# A nanobody against a BrnT family toxin

The starting design is a 117-residue nanobody (VHH) that sits across the N-terminus and neighbouring strands and helices of its target, a bacterial BrnT family toxin. All structures and binding effects here are computer predictions, not measurements.

Target: MIIDYDPNKSARNEQERGLPFTAAECFDWDGAVFSEDTRNDYPERRFIGLGKIGERVHVVCFTPITDGIRVISLRKANAREVRSYENATHE

Starting design: QLQLVESGGGLVQAGGSLRLSCTASGSTFTMGWFRQGPGKEREFVASILVSTGRTLYVDSVKGRFTISRDNAKNTLYLQMNSLKSEDTAVYYCAARTVTPSGFERHWGKGTRVTVSS

Structure prediction before any mutation:
Amino acid sequence: MIIDYDPNKSARNEQERGLPFTAAECFDWDGAVFSEDTRNDYPERRFIGLGKIGERVHVVCFTPITDGIRVISLRKANAREVRSYENATHE
Amino acid sequence: QLQLVESGGGLVQAGGSLRLSCTASGSTFTMGWFRQGPGKEREFVASILVSTGRTLYVDSVKGRFTISRDNAKNTLYLQMNSLKSEDTAVYYCAARTVTPSGFERHWGKGTRVTVSS
Repeated sequence: MIIDYDPNKSARNEQERGLPFTAAECFDWDGAVFSEDTRNDYPERRFIGLGKIGERVHVVCFTPITDGIRVISLRKANAREVRSYENATHE
Repeated sequence: QLQLVESGGGLVQAGGSLRLSCTASGSTFTMGWFRQGPGKEREFVASILVSTGRTLYVDSVKGRFTISRDNAKNTLYLQMNSLKSEDTAVYYCAARTVTPSGFERHWGKGTRVTVSS
């Protein structure tokens, strides 16, 4: 299964946040906490993962595709999200 | 339904080595190993991202354990060297899959590893 993304979104995210979407390859997918994003009526299901890249908690938004996932956004977690991650994982 | 079948557990003396295997019945996004020692919660050991082969380890096993995967056989391995009594646990193969209905976690039945002093 693969990690796919829009190269233009990845380049923009790198420019604005220093995070190309290839950084999702370093995300701790096994230790992460996942939830479905139901805040909007999206045409495809969207999921949010809280997990580490290195020492820092990050937020990845993605959607399932036929042979994997498509990354929609990637950013550092804010303080509230870090606390949520720590509580869910007992860190 | 994804099936994970582990093998390779057993009794080994401290300082020894053991190799665990896990075969998956279908495509996986990640595969990994967790373990549960006596009276403890299940803990992460190691994982591999199937698309790139990138690996992660818990600090306590770095340098001693090596996770690898044979893509053609859809088989995950854990080479465990320099085993310590603290490594005594049931080892569970784990995988995450992507389906239209979600991002799912799957568990094997576990294989017992006992490290004697």

Numbering runs sequentially along each chain, with no antibody scheme. The binder's F29 rests on target M1, I3, W29 and I69, and its V98 and F103 extend the nonpolar contact to target F34, F62 and P64. Binder T30, S47 and R105 hydrogen-bond to target D30. The binder's second loop, CDR2, lies along target E25 to D28, while its third, CDR3, reaches target R45.

Each mutant is made from, and compared with, the best design so far, called the incumbent.

## The aromatic patch and the target's N-terminus

The first mutant is L49V/F103Y. Binder L49 touches target I3 and E25, and F103 lies against target W29, F34 and F62. Predicted binding is far weaker, with no reliable pose to inspect. A hydroxyl may be costly among nonpolar rings, or valine may be too short, but the pair does not separate these effects.

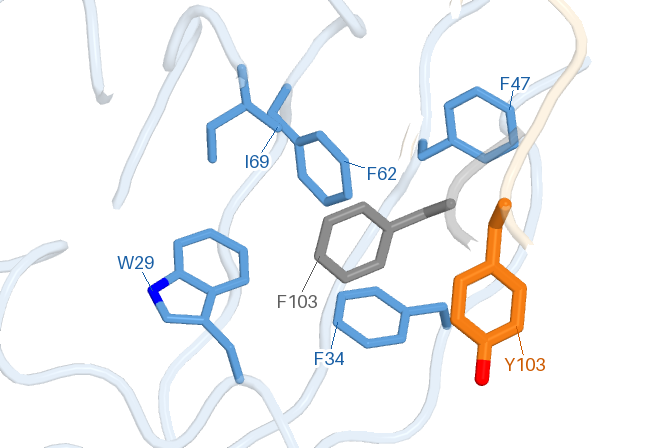
F103Y near target W29, F34 and F62, with the old side chain in gray, the new one in orange and target residues in blue. Only one of the repeated predictions is pictured each time, with dashes for its possible hydrogen bonds; the discussion ignores those that don't recur across predictions.

T52Y replaces a binder threonine that touches only target E25. Predicted binding is stronger, and this mutant becomes the incumbent. Tyrosine keeps that contact, adds target I2 and I3, and hydrogen-bonds to the I3 backbone. Binder S51 gains a bond to the target's M1 backbone and R105 a salt bridge with target D30, although CDR3 loses its bonds to target R45. The longer side chain probably helps by reaching the N-terminal strand with both a ring and a hydroxyl.

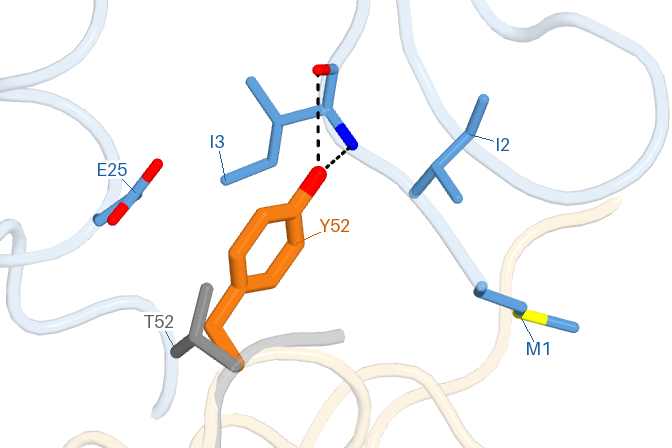
T52Y beside target M1, I2, I3 and E25.

Binder T30 lies against target W29 and D30 and hydrogen-bonds to the latter. With T30F, predicted binding is much weaker, and the nanobody cannot be placed with confidence. Phenylalanine has no hydroxyl to offer the aspartate and is probably too bulky here.

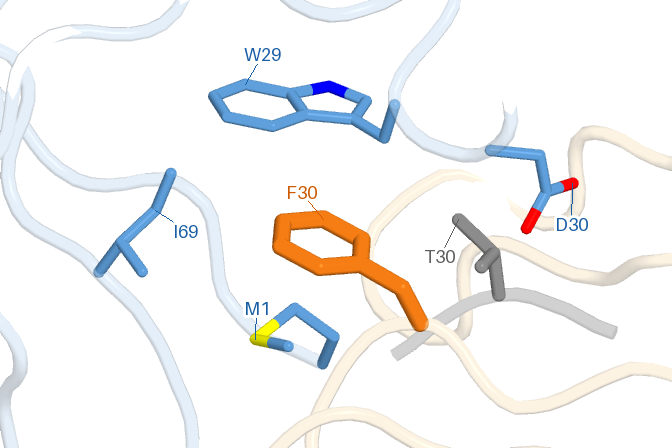
T30F with target M1, W29, D30 and I69.

T28R/G102E alters two marginal binder positions: T28 grazes target M1, and G102 just reaches target F47 and P64. Predicted binding is about the same, so the incumbent stays. R28 and E102 remain peripheral, which may explain why their charges are tolerated. Some packing is gained elsewhere, while binder R96 loses hydrogen bonds to the target backbone.

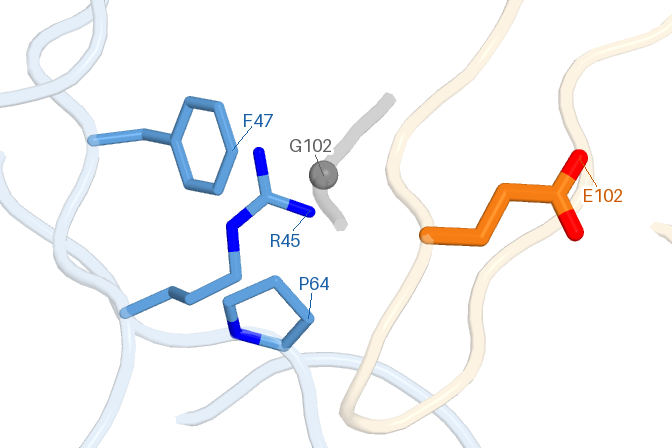
G102E near target R45, F47 and P64.

In Y52R/F103G, the binder exchanges the ring on target I2, I3 and E25 and the ring on target W29, F34, F62 and I69. The result is far weaker predicted binding. No dependable pose emerges, plausibly because so much aromatic packing disappears, though neither mutation can be blamed alone.

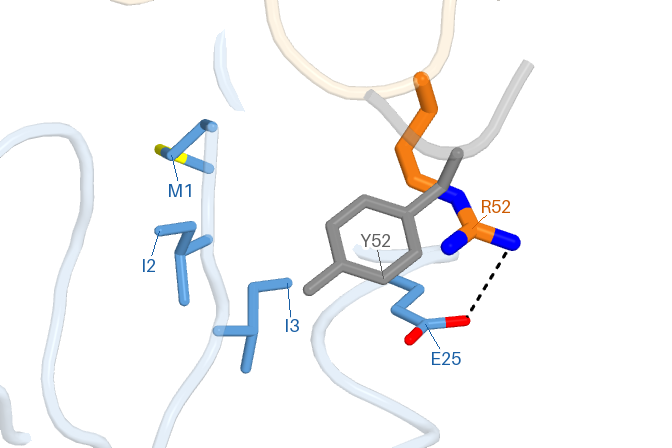
Y52R beside target M1, I2, I3 and E25.

R54N changes a binder arginine that touches target C26 and hydrogen-bonds to the backbone of target E25 and F27. Predicted binding hardly moves, and the mutation is not kept. Asparagine simply rests on E25, suggesting that the arginine's bonds contribute little net benefit.

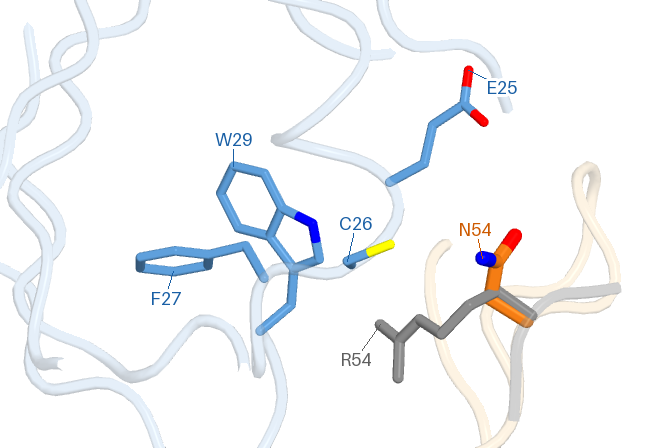
R54N with target E25, C26 and F27.

Next comes T28I/F29Y. Binder T28 only brushes target M1, whereas F29 nestles among target M1, I3, W29 and I69. This mutant has much weaker predicted binding and no trustworthy pose. Burying a hydroxyl in that nonpolar cluster is a likely cause, but T28I may contribute.

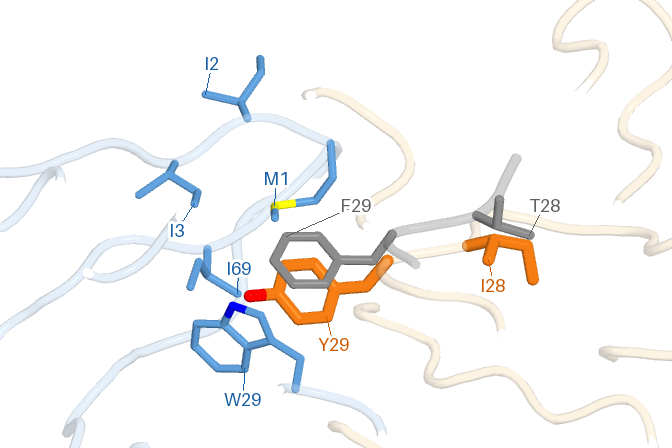
T28I/F29Y near target M1, I3, W29 and I69.

## CDR3 and the surface from target W29 to R45

S101D/F103L changes a binder serine at the fringe of target R45 and F47, along with the ring on target W29, F34, F62 and I69. Predicted binding strengthens, and both mutations join T52Y in the incumbent. D101 forms a salt bridge with R45, to which the binder's P100 backbone also bonds again. L103 gives up I69 but still covers the target's aromatic residues. The charge pair is an appealing explanation, although neither mutation is tested alone.

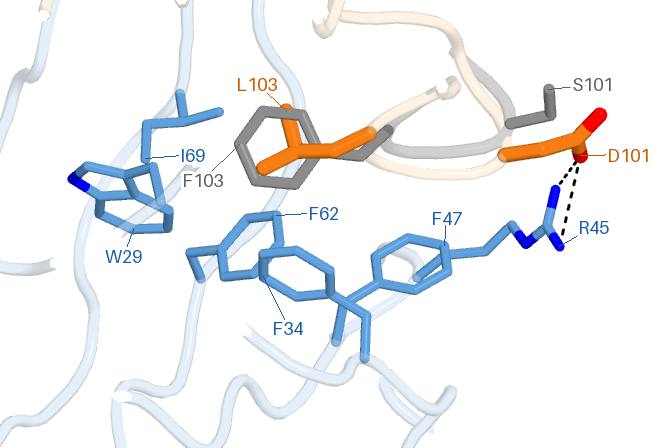
S101D/F103L with target W29, F34, R45 and F62.

L103D puts aspartate in place of the binder leucine on target W29, F34 and F62. Predicted binding becomes far weaker, and the pose is uncertain. The two side chains are similarly branched, so the likely problem is stripping water from a charge to set it against nonpolar rings.

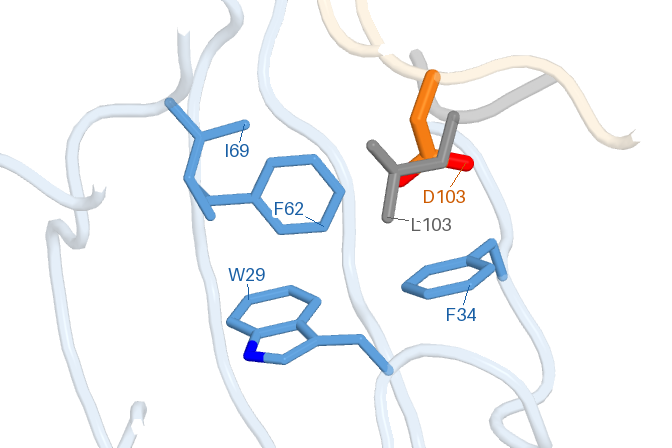
L103D, laid onto the incumbent's pose, with target W29, F34, F62 and I69.

Binder G102 makes only glancing contact with target F47 and P64. G102N gives much weaker predicted binding. Asparagine itself scarcely meets the target, but its neighbours suffer: binder D101 trades its salt bridge with target R45 for a backbone hydrogen bond, P100 loses its bond to R45, and L103 leaves target W29. Since glutamate is tolerated here in T28R/G102E, glycine is not always required. The penalty may be specific to asparagine, or to the loop that now carries D101 and L103.

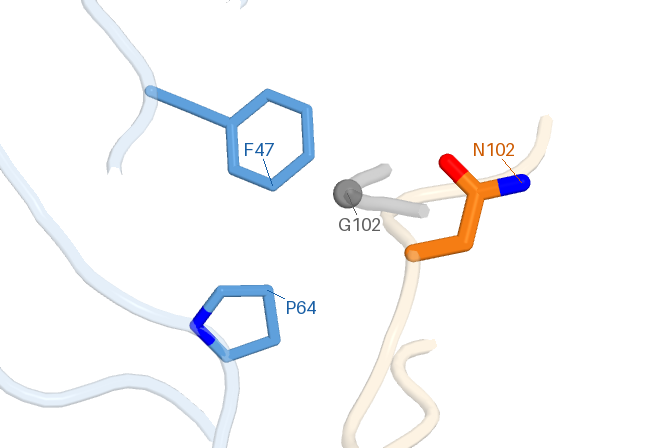
G102N near target F47 and P64.

R96L replaces a binder arginine that lies on target D30 and F34 and hydrogen-bonds to the backbone of target W29, D30 and A32. Predicted binding is stronger, and the mutation is carried forward. Leucine sits against W29 and D30, and binder S47 now hydrogen-bonds to D30. Nonpolar packing may be worth more here than the arginine's bonds, which must repay the cost of partly burying a charge.

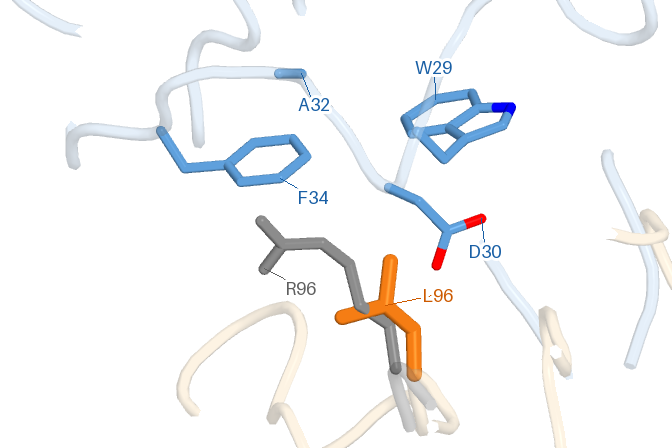
R96L with target W29, D30, A32 and F34.

## CDR1 and CDR2 around target M1 and E25

Binder S27 touches target M1. S27I leaves predicted binding essentially unchanged and is not adopted. Isoleucine meets the same methionine and nothing more, so its extra nonpolar surface apparently goes unused.

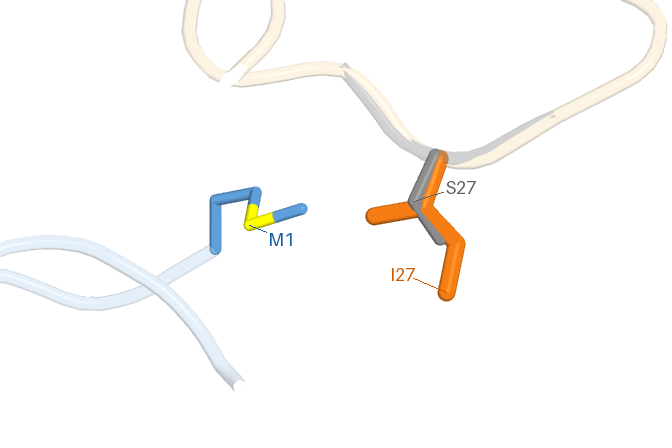
S27I beside target M1.

F29I/Y52N alters the binder phenylalanine on target M1, I3, W29 and I69 and the tyrosine on target I2, I3 and E25. Far weaker predicted binding follows. I29 reaches only M1, and N52 only hydrogen-bonds to E25. Because position 52 can manage with a smaller residue, as in the starting design, the lost packing at 29 is a reasonable suspect, though it is not isolated.

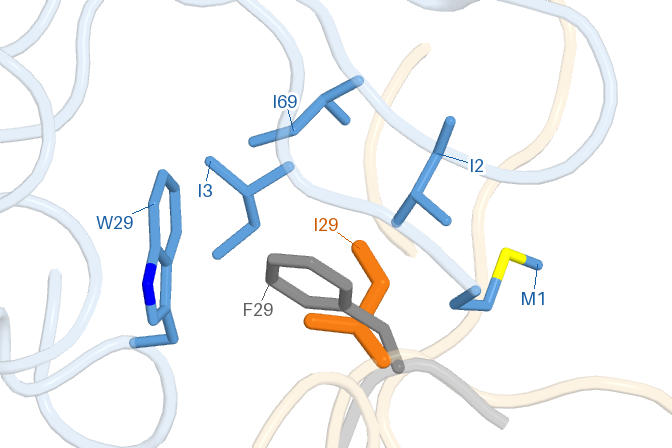
F29I with target M1, I3, W29 and I69.

In the current incumbent, R54 hydrogen-bonds to the backbone of target F27. With R54Y, predicted binding stays level, and arginine is retained. The ring settles on target E25 and C26, while binder S47 loses its bond to target D30. Position 54 seems to trade one modest contact for another.

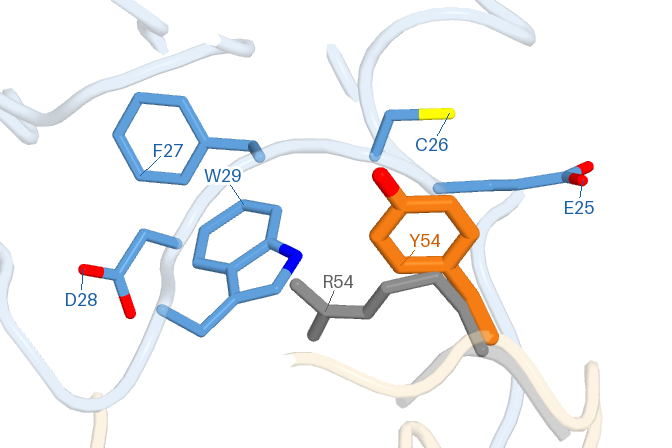
R54Y near target E25, C26 and F27.

Y52S/R54S shortens both the binder tyrosine spanning target I2, I3 and E25 and the arginine bonded to target F27. Predicted binding is comparable, so the incumbent holds. S52 touches E25, and S54 bonds to its backbone. Some contacts with target D30 and M1 go, but binder T28 gains a backbone hydrogen bond with target M1, and L49 reaches target I3. These may compensate, suggesting that tyrosine is only one way to hold the target's N-terminus.

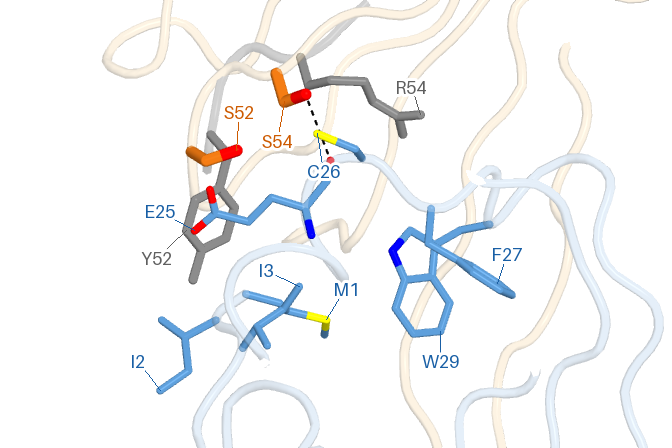
Y52S/R54S with target M1, I2, I3, E25 and F27.

## Around the target's charged residues

D101E lengthens the binder side chain that pairs with target R45. There is no appreciable change in predicted binding, and aspartate stays. Glutamate makes the same salt bridge, so the pairing appears to accept either length.

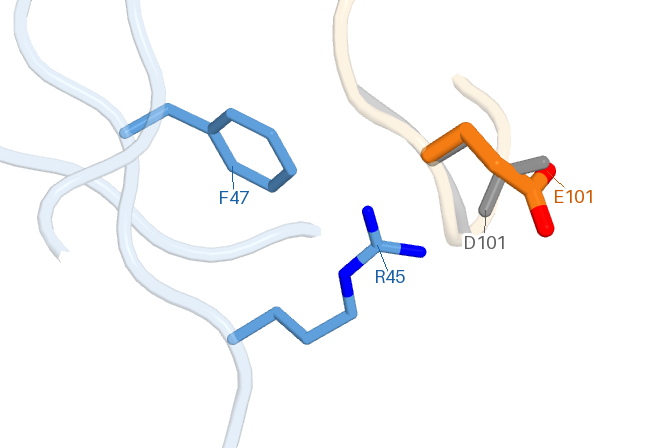
D101E beside target R45 and F47.

T97E changes a binder threonine that merely skims target M1. Predicted binding is much weaker. Glutamate finds no lasting partner on the target, the pose shifts, and binder L96 and R105 lose packing against target D30, along with the R105 salt bridge. The threonine's own contacts do not explain this; it may support the shape of CDR3.

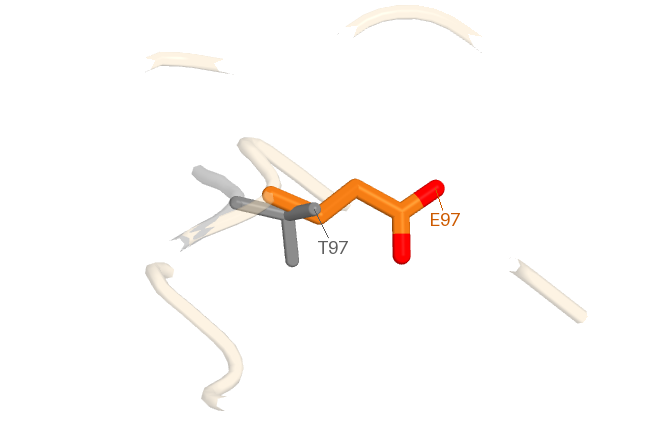
T97E, with the old binder laid onto the new pose and no target residue close enough to draw.

Binder L49 leans on target E25. L49S weakens predicted binding greatly. Serine makes no consistent target contact, while binder T30 loses packing against target D30 and Y52 against target I2. Leucine probably braces these neighbours, a reading that also fits L49V/F103Y.

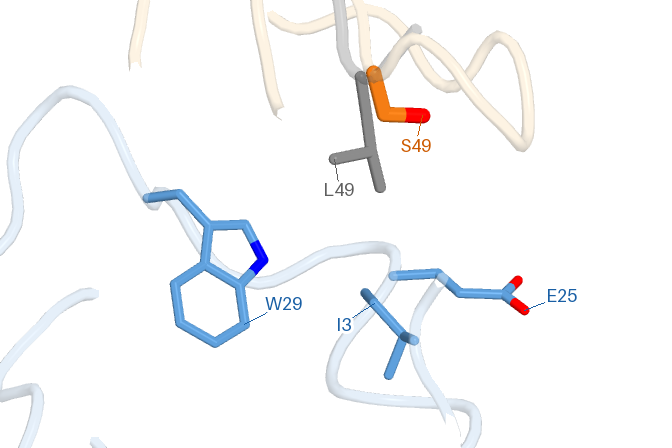
L49S with target I3, E25 and W29.

## The whole interface

The best design carries T52Y/R96L/S101D/F103L. Its predicted binding is far stronger than the starting design's, and its interface is modelled with confidence.

Final design: QLQLVESGGGLVQAGGSLRLSCTASGSTFTMGWFRQGPGKEREFVASILVSYGRTLYVDSVKGRFTISRDNAKNTLYLQMNSLKSEDTAVYYCAALTVTPDGLERHWGKGTRVTVSS

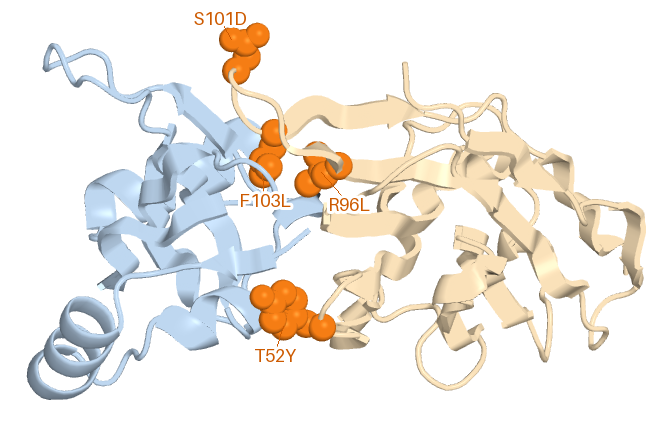
The final complex, with the target in pale blue, the binder in pale orange and side chains that differ from the start as orange spheres.

The predictions favor a nonpolar core around target W29: phenylalanine at binder position 29, leucine at 96, and leucine or phenylalanine at 103. Binder V98 packs alongside but is never varied. Around this core they favor polar partners, with a small hydrogen-bonding T30 joining S47 and R105 at target D30, and an acidic residue of either length at binder 101 facing target R45. Tyrosine at binder 52 is a good way to grip the N-terminal strand, though not the only one, and binder positions 27 and 54 accept the substitutions tried.

The predictions argue against charge at binder 103, a bulky ring at 30 and, less certainly because the mutations are paired, added hydroxyls or lost bulk at 29 and 103. They also favor keeping binder L49, T97 and, in the final loop, G102, which touch the target little but appear to hold the contacting residues in place.